Designing an antibody Fv against a PepSY domain-containing protein

The target is a PepSY domain-containing protein from Actinomycetes, or possibly one domain of it. Its site spans strands and loops rich in arginine, with tryptophans offering surfaces for packing.

Target sequence: MFGRRAWEPAIATILLVHIKRVSSDGLTPTREWSADVTRADGSVRRAKIDEPRWVTDFWPPDAGAVVKVEVDPRTGAVRFDVKNDPQLSLRGQEKLRAEQFKRSLDD

Starting antibody: VH: QVELVQSGAEVKKPGESLKISCKGSGYDLTYYSVGWVRQAPGKGLEWMGEIELNDQDTEYSPSFQGQVTISADKSISTAYLQWSSLKASDTAMYYCARPREKKPALAYWGQGTLVTVSS VL: DIALTQPASVSGSPGQSITISCTGTSSDFEDSLYVSWYQQHPGKAPKLMIYEFSKRPSGVSNRFSGSKSGNTASLTISGLQAEDEADYYCSSYVDDDEMWVFGGGTKLTVL

Here is the predicted structure of the unmutated complex.
Amino acid sequence: MFGRRAWEPAIATILLVHIKRVSSDGLTPTREWSADVTRADGSVRRAKIDEPRWVTDFWPPDAGAVVKVEVDPRTGAVRFDVKNDPQLSLRGQEKLRAEQFKRSLDD
Amino acid sequence: QVELVQSGAEVKKPGESLKISCKGSGYDLTYYSVGWVRQAPGKGLEWMGEIELNDQDTEYSPSFQGQVTISADKSISTAYLQWSSLKASDTAMYYCARPREKKPALAYWGQGTLVTVSS
Amino acid sequence: DIALTQPASVSGSPGQSITISCTGTSSDFEDSLYVSWYQQHPGKAPKLMIYEFSKRPSGVSNRFSGSKSGNTASLTISGLQAEDEADYYCSSYVDDDEMWVFGGGTKLTVL
Repeated sequence: MFGRRAWEPAIATILLVHIKRVSSDGLTPTREWSADVTRADGSVRRAKIDEPRWVTDFWPPDAGAVVKVEVDPRTGAVRFDVKNDPQLSLRGQEKLRAEQFKRSLDD
Repeated sequence: QVELVQSGAEVKKPGESLKISCKGSGYDLTYYSVGWVRQAPGKGLEWMGEIELNDQDTEYSPSFQGQVTISADKSISTAYLQWSSLKASDTAMYYCARPREKKPALAYWGQGTLVTVSS
Repeated sequence: DIALTQPASVSGSPGQSITISCTGTSSDFEDSLYVSWYQQHPGKAPKLMIYEFSKRPSGVSNRFSGSKSGNTASLTISGLQAEDEADYYCSSYVDDDEMWVFGGGTKLTVL
């Protein structure tokens, strides 16, 4: 039985990032976020968002970021929409920072 | 070198309870989950569910939801698979398995625990 | 809704190449990057042979290769050897359901 979750797009305003644990060698943190999540109907709910499990190019958002997320309407679970938000990927951040640098030279 | 060592073979009667274990050793702290896989005699592999050891978060396959309990003791790096009342159809080989860090594949497997349930 | 279909058996002679298919029934499999292949000898635990549809873990012979096109993933074994005789399973991690799915398995016989 697959397809038990029907993820819906939403927007998260990141409030706080917390290091949940660190690997025993001290090099790899696992994070969790608190955020205000705004759904398509305009409703806002505070939720916890866990670090993506398999995404190796994930870029962790800072407090104050406004990022795309997805919500499971049956459970209220929230996950980052790394595929569709360049703020949330290493590759997307590299592009955004390169554009910022290019614009700074024009000033 | 990650190693998963499972508890020994079990011979049980229907209606009995059972708890089998999977103890991990070695180094992989960024991805700390253990999955359970069933293989009935002569049959294929079936994913049963998994547990993330740090927060006890469990996920079950719909086919096994309510049929077994997956639990863990993080302090000894051990996951458990438990039945409250065994059936003859629970006769199978049970493997624990886990992914390596950030790789969506079951890289590490225990040796298996054979459970035989017969009258 | 992902079900993974494999042939029940394939066979080949030593030195030949053989291919084992794994076909999904939904567009979710077509887009999936999380396809893996496992080898299982009788009485042994499965061993990971291929991950991310085409990558080999260290210690796995380069005679094993994987590919994926559309809804079909393939495991190819070149230079077939007697020790390749085993059961082979494809698997996918279904991200939206947060679960693994296995194919039914393929028995490879080396004649």

Numbering runs sequentially along each chain rather than following an antibody scheme. Every structure and outcome here reflects a computed view of the interface, and none comes from a laboratory measurement.

At the start, heavy-chain E50, E52, D55 and E59 in CDR-H2 form salt bridges with target R53, R21, K20 and R5, respectively. CDR-H3 and CDR-L3 meet target W54, and CDR-L3 also reaches the target's N-terminal loop. Each design is compared with its parent, the best sequence so far.

Design 1 combines heavy-chain E52->D and P99->W with light-chain Y93->L, and it ranks worse. In the parent, E52 pairs with target R21, P99 and Y93 rest against target W54, and Y93 hydrogen-bonds to target R53. A shorter acid, added bulk or the lost phenol could each be responsible, but the variant has no reliable pose to inspect.

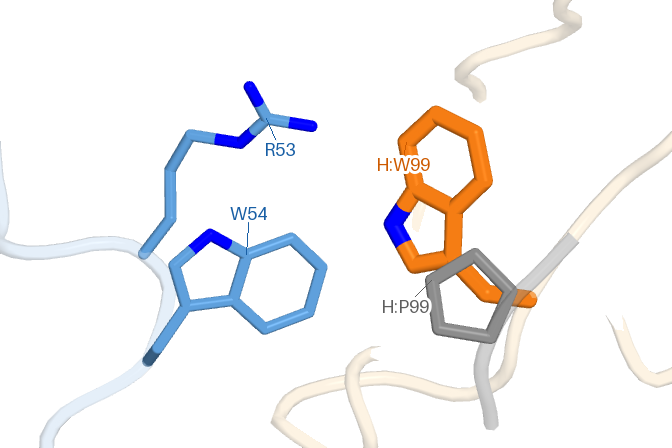
Heavy-chain P99->W beside target R53 and W54, with the old side chain gray, the new one orange and target residues blue. In every panel, a dashed line is a polar contact in that particular model; the discussion ignores those that don't recur across predictions.

Design 2 carries heavy-chain E101->R and light-chain D96->N, and the modelled interaction gets stronger. E101 only grazes target T28, whereas R101 forms a salt bridge with target E51. N96 gives up the aspartate's bridge to target R79 and its packing against target W7, but keeps the backbone hydrogen bond to W7 and adds a bond to the backbone of target R5. Elsewhere, heavy-chain T30 gains contact with target S23, and heavy-chain K102 with target P52 and W54. These gains plausibly outweigh the losses, and both mutations are carried forward.

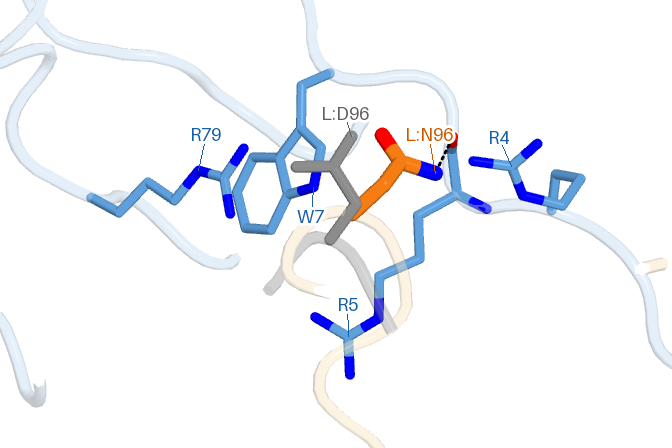
Light-chain D96->N with target R4, R5, W7 and R79.

Design 3, with heavy-chain E59->Y and light-chain D28->Q and D95->Q, comes out far behind in the prediction. The replaced acids pair with target R5, R4 and R79, respectively. No dependable pose emerges, probably because neutral side chains cannot balance this cluster of arginines.

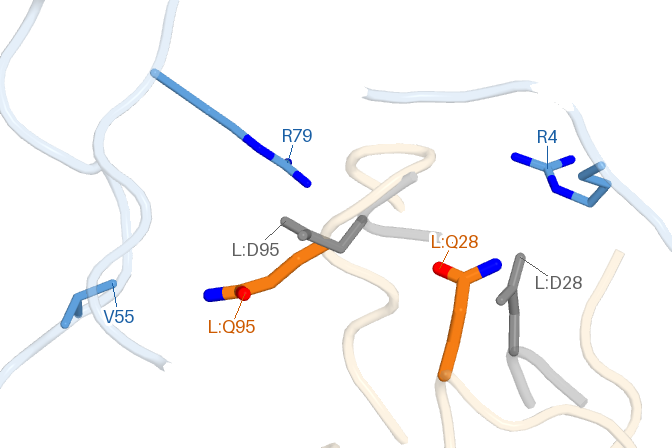
Light-chain D95->Q and D28->Q with target R4, V55 and R79.

In design 4, light-chain Y93->K and D97->P have a strongly negative predicted effect. The parent's D97 bridges to target R4 and hydrogen-bonds to the backbone of target R5, neither of which a proline side chain can do. Lysine meanwhile puts a positive charge where Y93 meets target R53. Either could explain why the complex is no longer placed with confidence.

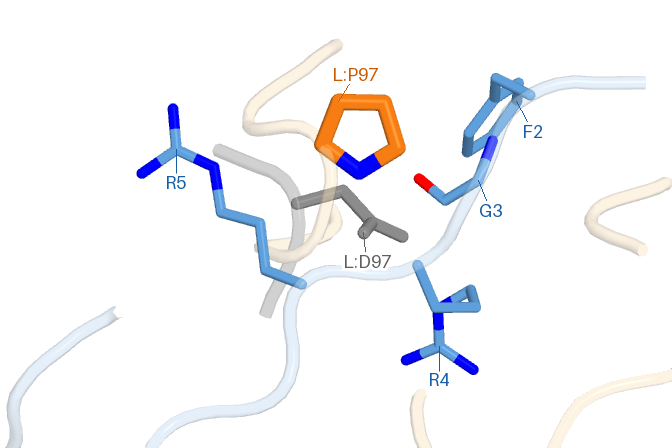
Light-chain D97->P, overlaid on the parent's pose, with target F2, G3, R4 and R5.

Design 5 introduces heavy-chain K102->V and light-chain N96->L and ranks far worse. K102 hydrogen-bonds to the target backbone at P52 and V55, as N96 does at R5. The new geometry is uncertain, but hydrocarbon side chains would presumably leave those backbone groups without partners.

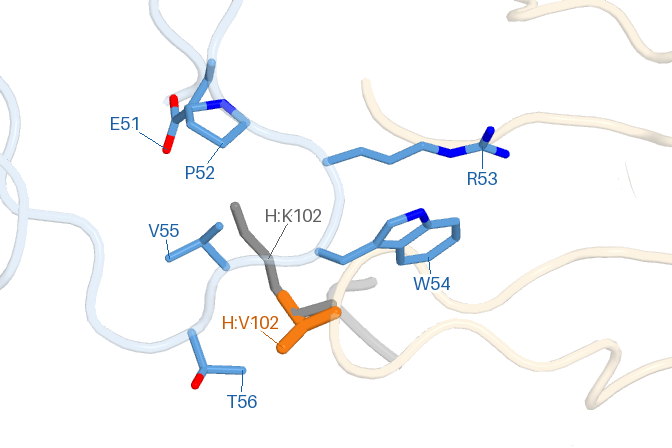
Heavy-chain K102->V, overlaid on the parent's pose, with target E51 through T56.

With heavy-chain K103->D and light-chain N96->T and E98->D in design 6, the modelled interaction gets much weaker. K103 hardly meets target W54, while N96 and E98 both engage target R5. Aspartate keeps the charge of E98 with less reach, and threonine lacks the amide of N96. Without a trustworthy pose, these costs remain conjecture.

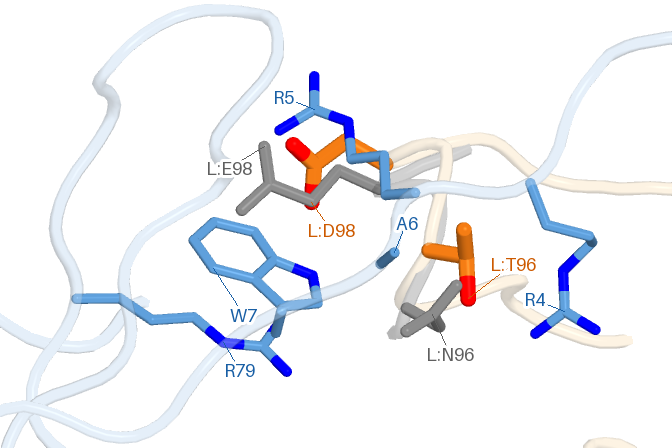
Light-chain N96->T and E98->D, overlaid on the parent's pose, with target R5, W7 and R79.

Design 7 makes heavy-chain E50->Q, P99->Y and P104->F, and it falls far behind in the prediction. Glutamine cannot reproduce the salt bridge from E50 to target R53. Both prolines lie against target W54, where large rings may crowd the fit, although the model settles on no clear arrangement.

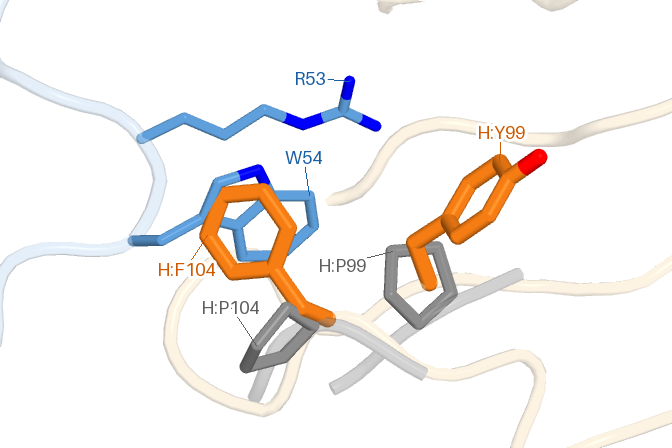
Heavy-chain P104->F and P99->Y, overlaid on the parent's pose, with target R53 and W54.

Heavy-chain S33->K with light-chain N96->S and D97->E gives design 8, which ranks far worse. S33 hydrogen-bonds to target R53, a residue that lysine might repel. The light-chain mutations look mild, yet both alter the length of side chains that meet the target backbone at R5. The pose is too uncertain to separate these explanations.

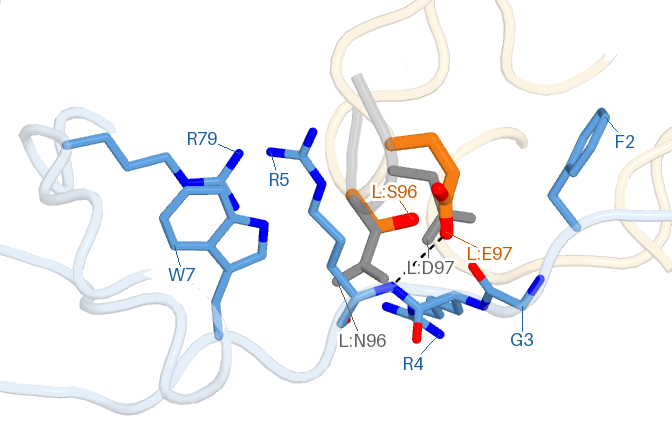
Light-chain D97->E and N96->S with target F2, R4, R5 and W7.

For design 9, heavy-chain D55->R and K103->S join light-chain Y93->R, and the predicted effect is strongly negative. D55 pairs with target K20 and Y93 bonds to target R53, while K103 has little contact to lose. No credible pose results, plausibly because each new arginine would face another positive charge.

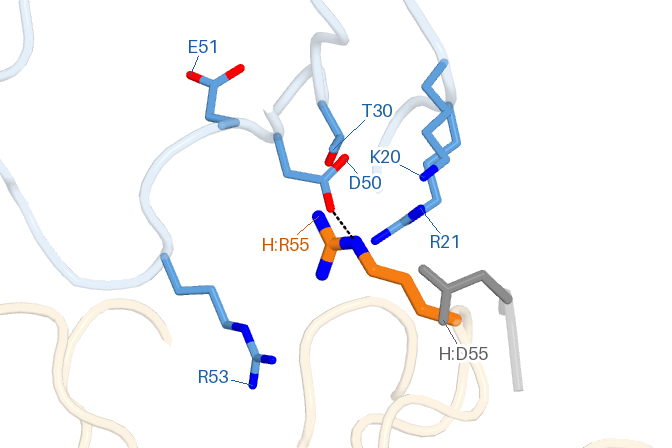
Heavy-chain D55->R with target K20, R21, D50 and R53.

Design 10 contains heavy-chain D55->T and light-chain D95->Y and W100->M, and its modelled interaction is much weaker. The mutations remove the acids that pair with target K20 and R79, along with a broad ring lying against target W54. The replacements cannot be located reliably, so lost charge and lost packing both remain possible causes.

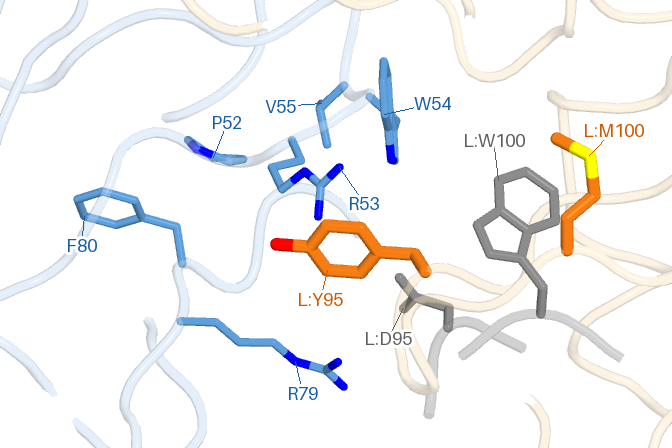
Light-chain D95->Y and W100->M with target R53, W54 and R79.

Design 11, combining heavy-chain S33->R with light-chain D28->S and D97->I, ranks worse. Both acids form salt bridges with target R4 in the parent, and neither replacement is charged. Position 33 again brings a positive side chain toward target R53. A poorer charge match is a reasonable inference, though the new contacts are unresolved.

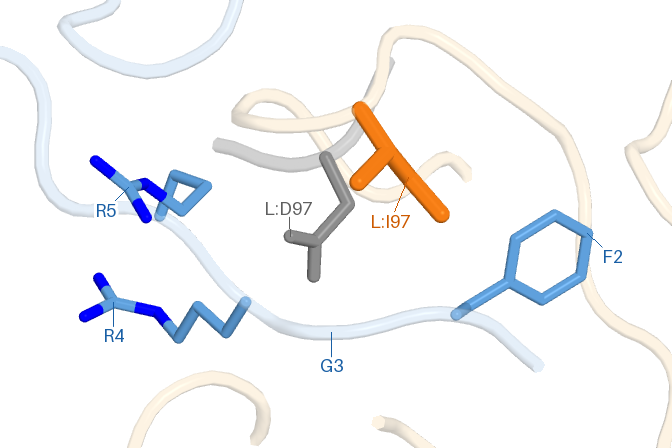
Light-chain D97->I with target F2, G3, R4 and R5.

Heavy-chain D28->P, Y31->L and E59->P put design 12 far behind in the prediction. In the parent, D28 hydrogen-bonds to target S24, Y31 bonds to and lies against target R53, and E59 pairs with target R5. Besides removing these polar groups, the mutations add prolines that may distort the antibody backbone. The model offers no firm pose.

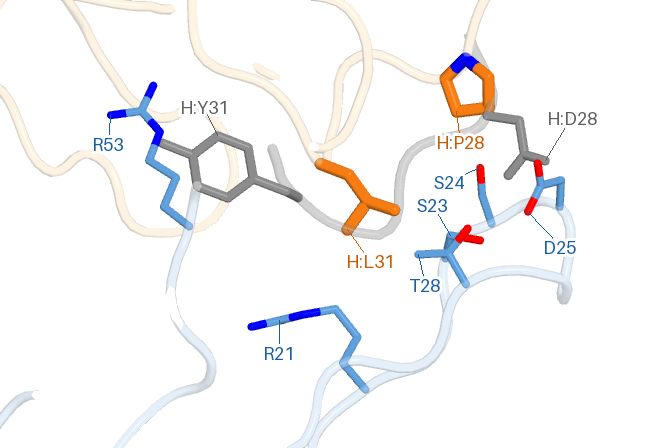
Heavy-chain Y31->L and D28->P with target S23, S24, D25 and R53.

Design 13 makes heavy-chain Y31->D, N54->D and R100->S, and it comes out ahead in the prediction. D54 keeps the asparagine's packing against target R21 and adds a salt bridge, supplying charge with almost the same shape. D31 loses the tyrosine's contacts with target R53 and has no consistent partner here, and light-chain D1 loses contact with target M1. Position 100 only brushes target W54 before and after. The new bridge is a plausible cause, but it is not tested alone. All three mutations pass into the new parent.

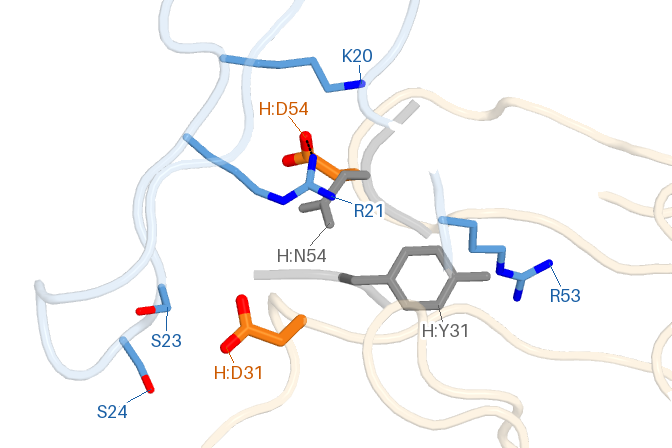
Heavy-chain Y31->D and N54->D with target K20, R21, S23 and R53.

Design 14 brings together heavy-chain D28->Y and light-chain Y34->I and E98->F, and it ranks far worse. In this parent, D28 scarcely reaches target S24, but Y34 lies against target W54, and E98 bridges to target R5 and R79 while touching W7. Phenylalanine cannot supply that charge, which may be one reason no convincing pose appears.

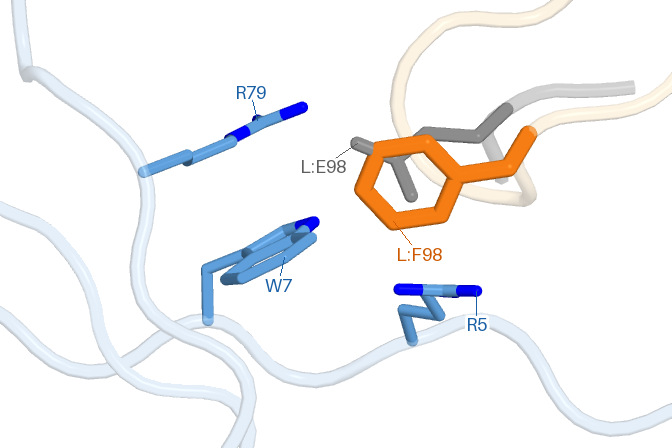
Light-chain E98->F, overlaid on the parent's pose, with target R5, W7 and R79.

In design 15, heavy-chain S33->W, D57->K and P99->D have a positive predicted effect. W33 trades the serine's hydrogen bond to target R53 for packing against it. D57 has no regular partner, whereas K57 forms a salt bridge with target D50. P99 only skims target R53 in this parent, but D99 pairs with it and also rests against target W54. An aromatic face and a carboxylate suit arginine's flat, charged group, although the individual contributions cannot be separated. These mutations are kept.

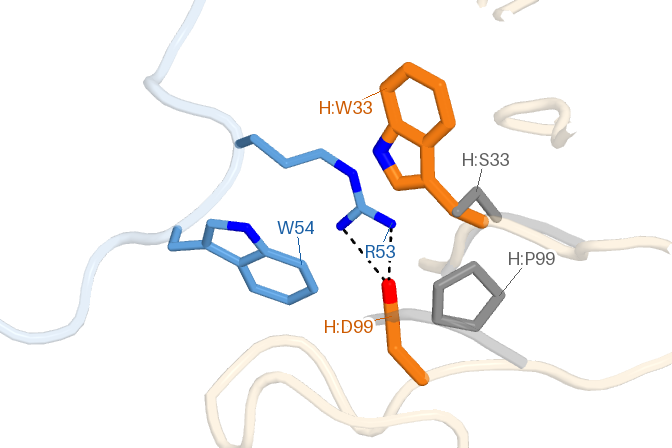
Heavy-chain P99->D and S33->W with target R53 and W54, the parent overlaid on the new pose.

Design 15 is the best overall and inherits the mutations of designs 2 and 13. It ranks far better than the starting antibody, with moderate confidence in its predicted interface.

Final antibody: VH: QVELVQSGAEVKKPGESLKISCKGSGYDLTDYWVGWVRQAPGKGLEWMGEIELDDQKTEYSPSFQGQVTISADKSISTAYLQWSSLKASDTAMYYCARDSRKKPALAYWGQGTLVTVSS VL: DIALTQPASVSGSPGQSITISCTGTSSDFEDSLYVSWYQQHPGKAPKLMIYEFSKRPSGVSNRFSGSKSGNTASLTISGLQAEDEADYYCSSYVDNDEMWVFGGGTKLTVL

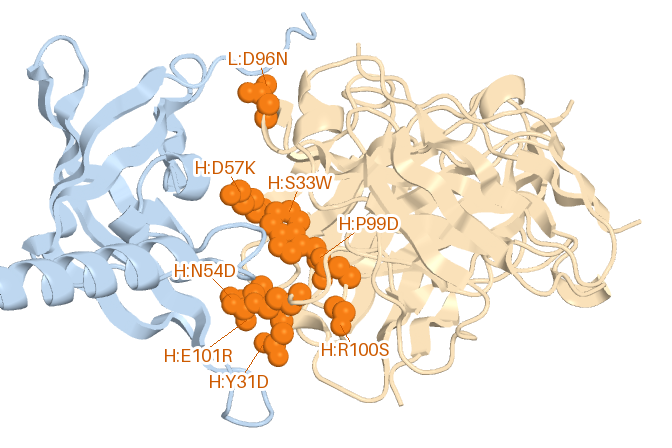
The whole final complex, with the target pale blue, the antibody pale orange and side chains that differ from the start as orange spheres.

The predictions favor an acidic binder matched to the target's basic residues. Heavy-chain acids at 50 and 99 meet target R53, those at 52, 54 and 55 cover target R21 and K20, and E59 meets target R5. Light-chain acids at 28, 95, 97 and 98 serve target R4, R5 and R79, while light-chain D31 pairs with target K83. Positive charge fits where it has an acidic partner, as heavy-chain K57 does in target D50.

They also favor ring packing around target R53 and W54, supplied by heavy-chain W33 and P104 and light-chain Y34, Y93 and W100, and an asparagine at light-chain 96 to bond with the target backbone. The changes to avoid are neutralizing or resizing most paired acids, placing positive charges at heavy-chain 33 or 55 or light-chain 93, putting large aromatics at heavy-chain 99 or 104, and stripping the light-chain rings from around target W54. Because every design changes several residues, each single-position preference remains an inference.